Target, a polyketide cyclase from Bacillales (possibly one domain of it): MNGKEIYQVWMNAWNKDISILHDITDENCTVHQAKTEGKDSDSTKGVKALMDVVESAKYYFENVQMSPVVQPIAEGDYVSARWNFKGSYNGNMEGARAEKGKHVSFDGTDIFRIKNGKIKDYWVSSDVIDFMNQLEAF
Starting nanobody, numbered sequentially along the chain: QVQLQESGGGLVQAGGSLRLSCAGSGRTISDMLMAWFRQAPGKEREFVSSILWDGETTVYRDSVKGRFTIARDNAANAVYLQMNSLKPEDTAVYYCAAFESVFFKWYWGQGTQVTVSS

A model of the two together, with the target as the first chain:
């Protein structure tokens, strides 16, 4: 499966069925974060790591829809796209003052590294200030 | 996972100053949105100030603008809150918090008590 096809599966995991990630995720897939102080066992690996990204966002939002703003661009082992996230805030974020049911829409960018037709690495950057302003977390 | 430890709280008279520190460990905080929250007895936890990873983009609660200054030192893995012209209304437990945007998660410190006497 090429990078653009894998990106479509990623969108379908958000929008339809998260379980489809099981077929396209390497057993050692890494979701990249800030460096940890030498603790190798702190990070979840594999499909659960990617599922946790989706499930963590859905803990705060209902009726989530992900869509490309910039269609996936692939080169070598990498695929990247800019996305839009839409959802209804469910009131679950401590410190946020937005009402339950508030519609949010914000953008971000992901990068996947693909190895042997499977997701091996994931990076994401979200428009956090925009997101936090919409939730009135300031 | 990141661990946050606040220090610098205490008892101060109205009009005085305190500097709060927040030390991060277990993980660098250099790419995280950092914030201070506070909670007075019987009240909900409320936002005080935040600073983006660039060290320049800051937000302040209106009631503290001009009196409080947030800063970060990424080399020290630390965030600070300089609190000047303190008022009795500033009395609260102050919490350092880090927002991890990949998983939409706040990490919280244990809090440090600030008490401003009239």
């Amino acid at each position: 499966m090429n990078g653009k096809e894998i990106y479509q599966v990623w969108m379908n995991a958000w929008n339809k069925d998260i379980s489809i990630l099981h077929d396209i995720t390497d057993e050692n897939c890494t979701v990249h974060q800030a460096k940890t102080e030498g603790k190798d066992s702190d990070s979840t690996k594999g499909v659960k790591a990617l599922m946790d990204v989706v499930e963590s966002a859905k803990y705060y939002f209902e009726n989530v829809q992900m869509s490309p703003v910039v269609q996936p661009i692939a080169e070598g082992d990498y695929v990247s796209a800019r996305w839009n996230f839409k959802g209804s805030y469910n009131g679950n974020m401590e410190g946020a003052r937005a009402e339950k049911g508030k519609h949010v829409s914000f953008d971000g960018t992901d990068i996947f590294r693909i190895k042997n037709g499977k997701i091996k690495d994931y990076w994401v950057s979200s428009d956090v200030i925009d997101f936090m302003n919409q939730l009135e977390a300031f | 996972q990141v661990q946050l430890q606040e220090s610098g709280g205490g008892l101060v008279q109205a009009g005085g100053s305190l500097r709060l520190s927040c030390a991060g460990s277990g993980r660098t905080i250099s790419d995280m949105l950092m914030a201070w929250f506070r909670q007075a007895p019987g009240k909900e936890r409320e936002f005080v100030s935040s600073i983006l990873w660039d060290g320049e983009t800051t937000v302040y609660r209106d009631s503290v603008k001009g009196r409080f200054t947030i800063a970060r030192d990424n080399a020290a893995n630390a965030v600070y809150l300089q609190m000047n012209s303190l008022k009795p209304e500033d009395t609260a437990v102050y919490y350092c918090a880090a927002f991890e945007s990949v998983f939409f998660k706040w990490y919280w410190g244990q809090g440090t008590q600030v008490t401003v006497s009239s």
Every structure here is modelled, and the effect of each sequence change is inferred from how well a structure-prediction model rates the resulting interface; nothing is measured.

Binder residue Phe104 sits in CDR3, its ring packed among the target's Ala57, Tyr60, Phe106 and Phe131, while its backbone hydrogen-bonds to Tyr60. What happens with Phe104→Leu? This design ranks better than the starting one and becomes the baseline. Leu104 still packs on Ala57, Tyr60 and Phe131 and keeps the backbone bond; only the contact with Phe106 goes. Nearby, binder Val102 picks up a contact with target Gln33. A likely reason is that this greasy pocket needs a hydrophobic side chain but not necessarily an aromatic one.

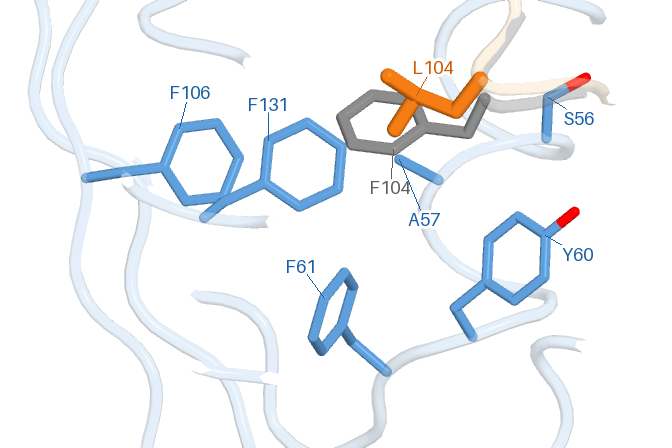
Phe104→Leu, with the old side chain in gray, the new one in orange and target residues including Ala57, Tyr60, Phe106 and Phe131 in blue. Dashes in these pictures mark polar contacts in a single prediction; the description keeps to bonds found in a majority of the models.

Next along CDR3 are Glu100, which hydrogen-bonds to target Gln33, and Ser101, which only grazes Ser126 and Val128. How does the double substitution Glu100→Phe plus Ser101→Asn compare? It ranks worse, so the baseline stays. Asn101 does gain something, packing on target Ser126 and hydrogen-bonding to both its side chain and its backbone. Phe100, however, holds no steady contact, and Leu104 loses its backbone bond to Tyr60. Perhaps swapping a charged, hydrogen-bonding side chain for a greasy one costs more than the new polar contacts return, though the pair cannot be separated.

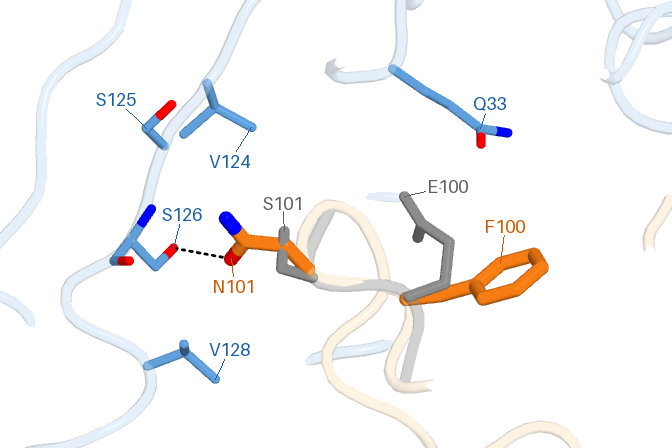
Glu100→Phe and Ser101→Asn, with target residues Gln33, Ser126 and Val128 among those drawn.

Consider two hydrophobic swaps: Leu33→Met in CDR1, where Leu33 packs on target Phe138, and Val102→Leu in CDR3, where Val102 touches Gln33 and Val124. Does extra length help? The modelled interface deteriorates sharply, and the baseline is kept. Met33 holds Phe138 and adds Met132. Leu102 trades Val124 for Val31 and Val53, while the neighboring binder Phe103 loses Val31 and Gln33. One reading is that the larger Leu102 takes space that Phe103 was using, but the design does not show which substitution does the harm.

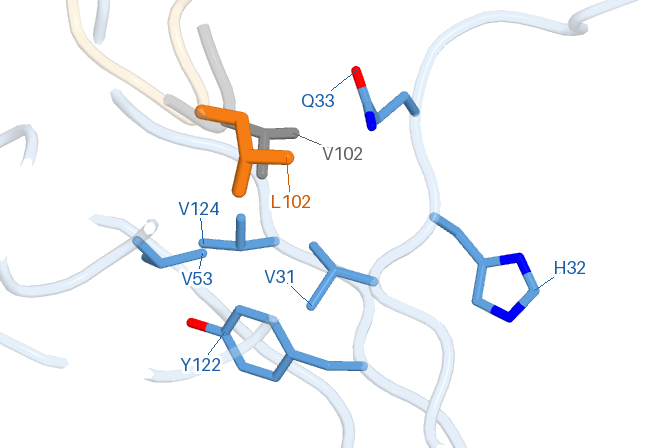
Val102→Leu, with target residues Val31, Gln33, Val53 and Val124 among those drawn.

What if position 102 changes alone, and only to a branched relative: Val102→Ile? This design underperforms the baseline in silico, and Val102 stays. Ile102 keeps both of the old contacts, Gln33 and Val124, and binder Trp53 gains one with target Val128. The loss is next door, where Phe103 again gives up Val31 and Gln33. Since this is a single substitution, the drop belongs to it, and the added bulk beside Phe103 is a plausible cause.

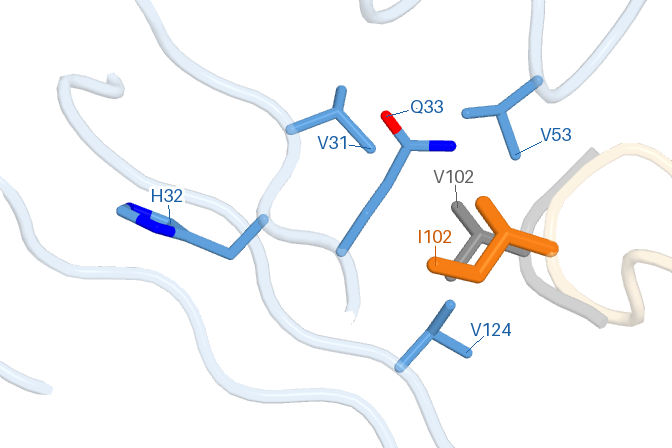
Val102→Ile, with target residues Val31, Gln33, Val53 and Val124 among those drawn.

Now to CDR1, where Thr28 packs on target Lys35 and Asp31 on Ala34 and Lys35. What do Thr28→Ile plus Asp31→Glu do together? Almost nothing: the design ranks level with the baseline, which is not replaced. Ile28 keeps Lys35, adds Glu37 and forms a backbone-to-backbone hydrogen bond with Lys35. Glu31 loosens its hold, merely brushing the two residues that Asp31 packed on. The gain at one position may offset the loss at the other.

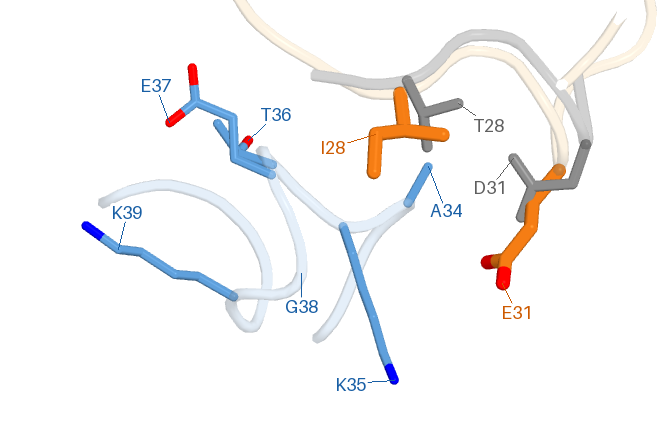
Thr28→Ile and Asp31→Glu, with target residues Ala34, Lys35 and Glu37 among those drawn.

Glu56 in CDR2 has no steady contact with the target, while Phe103 in CDR3 packs on Val31, Gln33, Asp52 and Val53. How does Glu56→Ile plus Phe103→Tyr fare? It outperforms the baseline in silico and replaces it. Ile56 still touches nothing steadily. Tyr103 keeps all four of the old contacts, adds Ser56, and hydrogen-bonds through its side chain to the backbone of target Ala49. Tyrosine's hydroxyl probably suits this spot, where polar and greasy surfaces meet, although the two substitutions are not tested apart.

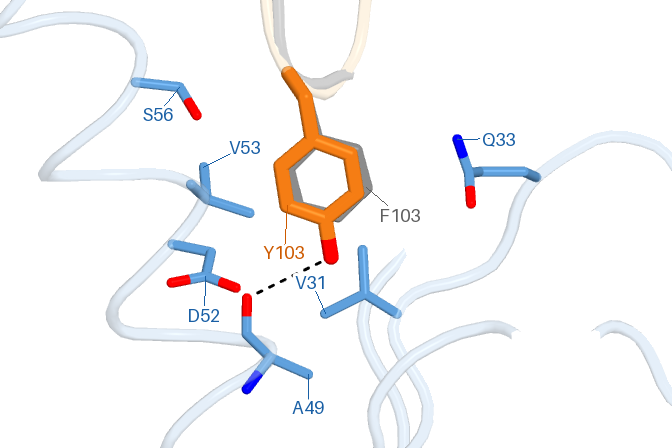
Phe103→Tyr, with target residues Val31, Gln33, Ala49, Asp52, Val53 and Ser56.

With Tyr103 now in the baseline, would a bigger aromatic do as well? Try Tyr103→Trp. The design ranks worse, and Tyr103 remains. Trp103 packs on the same five target residues, Val31, Gln33, Asp52, Val53 and Ser56, but the hydrogen bond to Ala49's backbone is gone. Binder Glu100 also loses its hydrogen bond to Gln33, and Val102 its contact there. The inference is that aromatic packing alone is not enough here, and that tyrosine's hydroxyl or its smaller size matters.

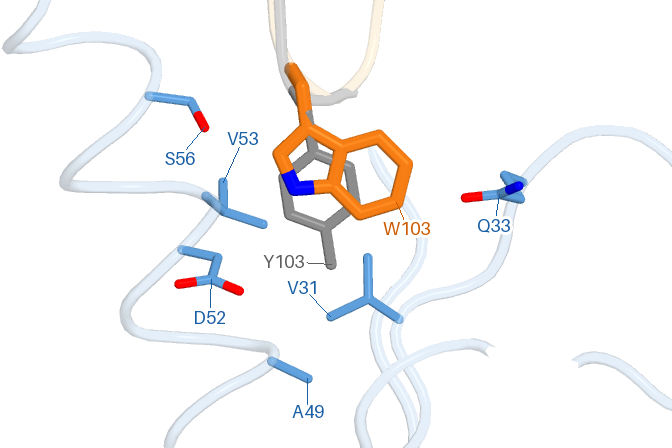
Tyr103→Trp, with target residues Val31, Gln33, Ala49, Asp52, Val53 and Ser56.

What follows from Val59→Asp in CDR2, where Val59 packs on target Phe138, combined with Tyr103→Gly in CDR3? The design falls far below the baseline, which is retained. Neither new residue settles into a position the model is sure of, so the contacts of both old side chains are lost. Glycine has no side chain to pack with, and aspartate puts a charge where a greasy residue met an aromatic ring; either could account for the drop, and the design cannot say which does.

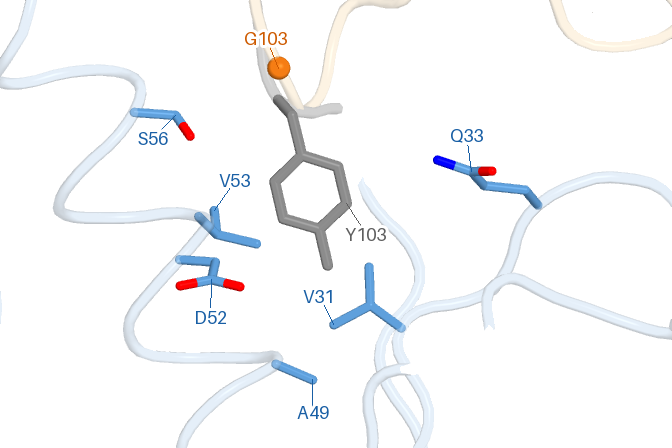
Tyr103→Gly, with target residues Val31, Gln33, Ala49, Asp52, Val53 and Ser56.

Two more CDR3 aromatics face the target's methionines: Phe99 packs on Met93, Val128, Phe131 and Met132, and Trp106 on Met93 and Met132. What does Phe99→Trp plus Trp106→Arg do? The modelled interface deteriorates badly, and the baseline stands. Trp99 retains every contact of Phe99. Arg106 only skims Glu94, Met132 and Ala137, and the framework's Arg45 loses its salt bridge with target Glu94. The contacts point toward Arg106, a charged side chain in a greasy site, as the likelier problem, but the pair is tested only together.

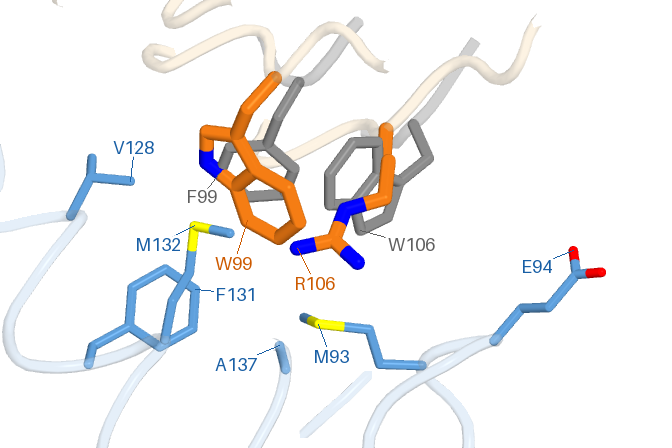
Phe99→Trp and Trp106→Arg, with target residues Met93, Glu94, Phe131 and Met132 among those drawn.

Leu33→Met returns, this time beside Ser50→Thr in CDR2; both old residues pack on target Phe138. Where does this pair land? It ranks better and becomes the new baseline. Met33 keeps Phe138 and reaches Val128 and Met132 as well, while Thr50 stays on Phe138. Binder Val59 gains Ile129, though Val102 drops Gln33. Methionine's longer, flexible side chain may suit this hydrophobic patch, and threonine's extra methyl group may help, but their shares are unknown.

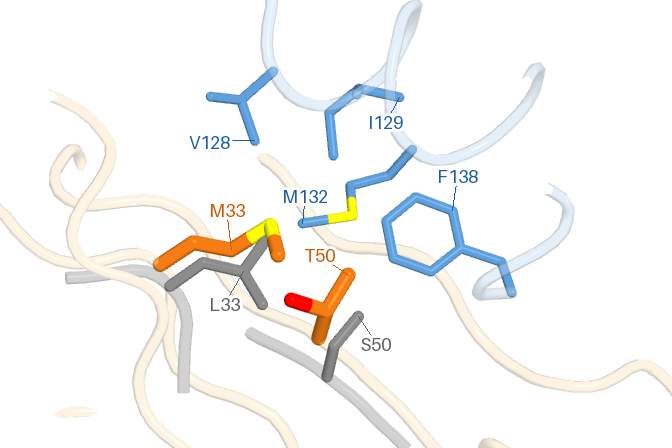
Leu33→Met and Ser50→Thr, with target residues Val128, Ile129, Met132 and Phe138.

Does isoleucine at 102 behave differently in this new setting? The design is Thr28→Ser plus Val102→Ile. It performs about as well as the baseline, so nothing is carried forward. Ser28 only lightly touches Ala34, Lys35 and Thr36, where Thr28 packed on the first two. Ile102 keeps Val124 and adds Val31, yet Tyr103 loses Val31 and its hydrogen bond to Ala49's backbone. The contacts alone do not explain why these losses leave the ranking level.

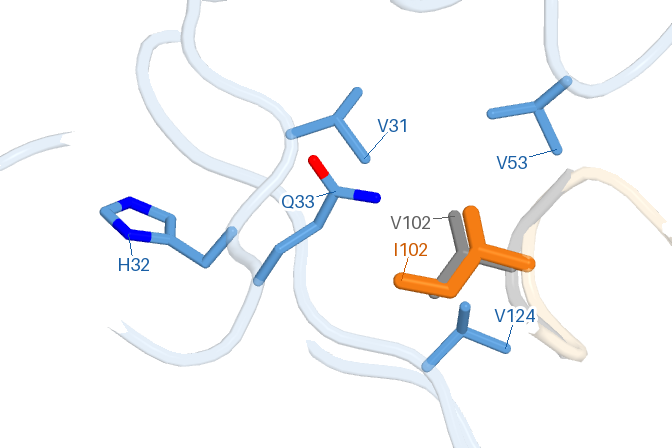
Val102→Ile, with target residues Val31, Gln33, Val53 and Val124 among those drawn.

Thr28→Ser comes again, now with Met32→Leu, a CDR1 residue that has no steady contact with the target. What changes? Very little: the two designs are nearly tied, and the baseline stays. Ser28 loses its hold on Ala34 and Lys35, Leu32 touches the target no more than Met32 did, and Val59 lets go of Ile129. The flat result suggests that the contacts of Thr28 contribute little to the prediction.

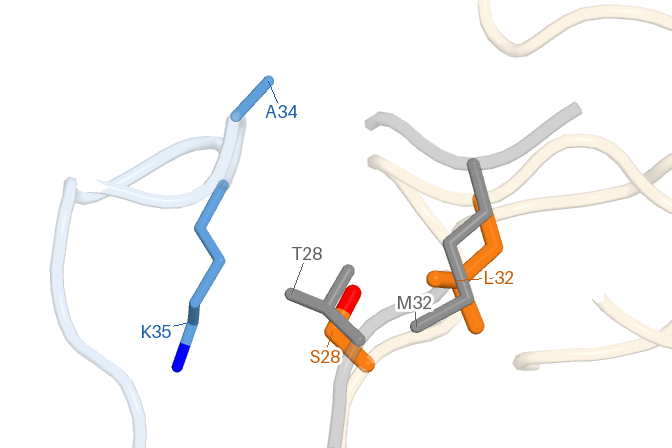
Thr28→Ser and Met32→Leu, with target residues Ala34 and Lys35.

Asp31 packs on target Gln33 and Ala34 and hydrogen-bonds to Ala34's backbone. What if Asp31→Thr is paired with Tyr103→Pro? The pair underperforms in silico and is dropped. Thr31 keeps the bond to Ala34's backbone and still packs there, adding Lys35. Pro103 makes only faint contact with Gln33, Asp52, Val53 and Ser56, and loses the bond to Ala49. New backbone hydrogen bonds, from Val102 to Gln33 and from Leu104 to Ser56, do not rescue the ranking. Proline's small, rigid ring is probably a poor stand-in for tyrosine, though Thr31 may share the blame.

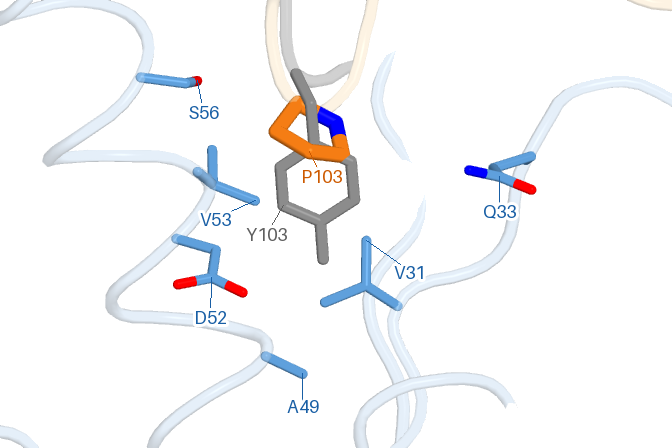
Tyr103→Pro, with target residues Val31, Gln33, Ala49, Asp52, Val53 and Ser56.

The target has acidic residues near position 103. Can Tyr103→Lys, on its own, exploit them? The design ranks worse than the baseline, and Tyr103 holds its place. Lys103 does form salt bridges with target Asp42 and Asp52 and packs on Ser56. It gives up Val31, Gln33, Val53 and the hydrogen bond to Ala49's backbone, and Val59 loses Ile129. The new charge pairing apparently does not repay the lost packing.

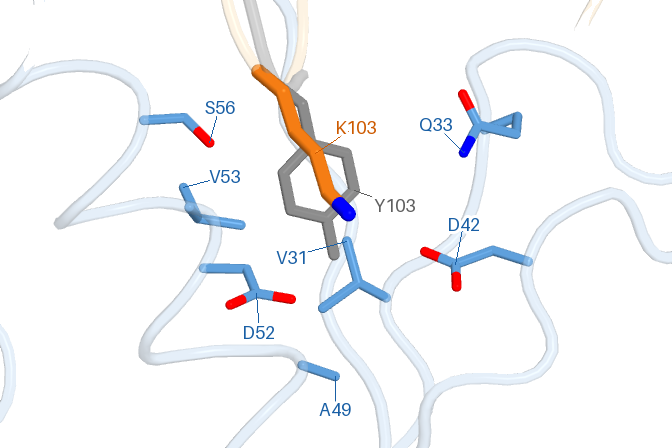
Tyr103→Lys, with target residues Val31, Gln33, Asp42, Ala49, Asp52, Val53 and Ser56.

Would arginine manage better? Take Tyr103→Arg together with Trp53→Met in CDR2, where Trp53 packs on target Val128. The modelled interface is far poorer, and the baseline remains. Arg103 packs only on Ser56, with no salt bridge, and Met53 has no steady contact. Leu104 reaches Phe61 but loses its backbone bond to Tyr60; a new hydrogen bond from binder Arg27 to Gln33 does not make up for it. A long charged side chain again seems a poor replacement for tyrosine's packing, with the loss at Trp53 a possible second cause.

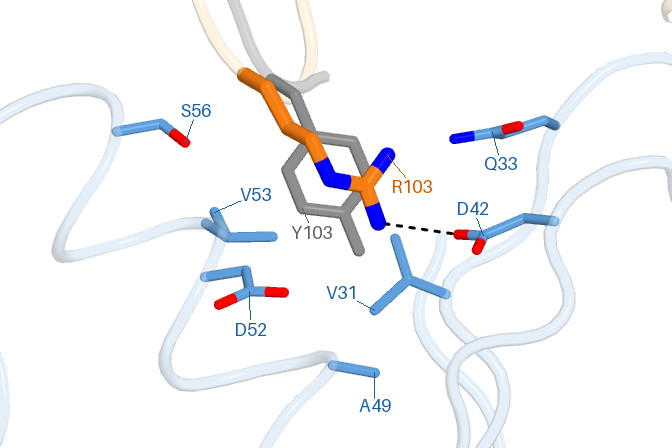
Tyr103→Arg, with target residues Val31, Gln33, Asp42, Ala49, Asp52, Val53 and Ser56.

Finally, what if the aromatic ring stays but the hydroxyl goes, as in Tyr103→Phe, alongside Trp53→Leu? This design ranks worse, and the baseline is unchanged. Phe103 holds Val31, Gln33, Asp52 and Val53 but loses Ser56 and the hydrogen bond to Ala49's backbone. Leu53 makes no steady contact where Trp53 packed on Val128, and Asp31 loses its bond to Ala34's backbone. The missing hydroxyl and the smaller side chain at 53 are both reasonable suspects.

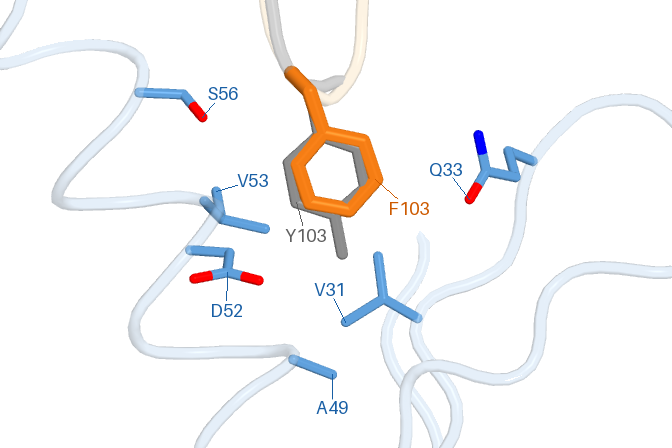
Tyr103→Phe, with target residues Val31, Gln33, Ala49, Asp52, Val53 and Ser56.

The overall best is therefore the design that brought in Met33 and Thr50, which also carries Ile56, Tyr103 and Leu104. It ranks far above the starting nanobody, on a predicted interface of moderate confidence.

Best design: QVQLQESGGGLVQAGGSLRLSCAGSGRTISDMMMAWFRQAPGKEREFVSTILWDGITTVYRDSVKGRFTIARDNAANAVYLQMNSLKPEDTAVYYCAAFESVYLKWYWGQGTQVTVSS

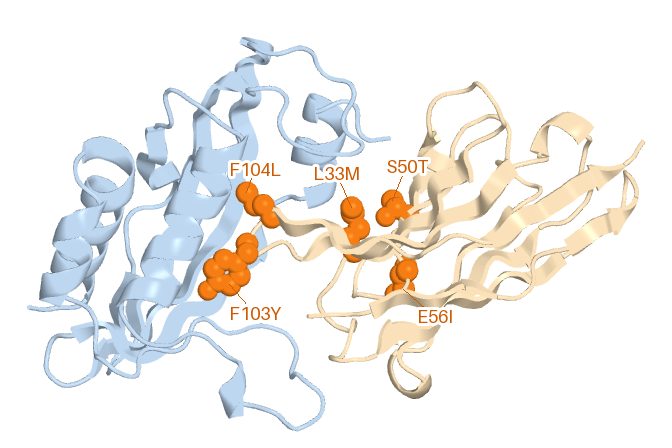
The whole final complex, with the target in pale blue, the binder in pale orange and the side chains that differ from the start as orange spheres.

What do the predictions favor against this target? Above all, a hydrophobic CDR3 with one well-placed polar group. Position 103 wants tyrosine, which packs across Val31, Gln33, Asp52, Val53 and Ser56 and hydrogen-bonds to Ala49's backbone. Tryptophan and lysine each rank worse there alone; glycine, proline, arginine and phenylalanine do so in company with other substitutions. Position 104 favors leucine over phenylalanine in the pocket of Ala57, Tyr60 and Phe131. Position 102 is best left as valine: isoleucine ranks worse alone, though level in a later pair, and leucine appears only in a pair that does much worse.

Around Met93, Val128, Phe131 and Met132, the models keep aromatic residues at 99 and 106, and arginine at 106 is a likely mistake. Toward Ile129 and Phe138, methionine at 33, threonine at 50 and valine at 59 make up the favored set, although methionine also appears in a poor pair and its own effect is unproven. Tryptophan at 53 is worth keeping for Val128, as both replacements lose that contact in designs that rank worse. Arg45 offers a salt bridge to Glu94. Position 28 looks tolerant, so it is a weaker place to seek gains.

The things to avoid are charge in the greasy patches, extra bulk at 102 that disturbs residue 103, and trading tyrosine's broad packing for a salt bridge.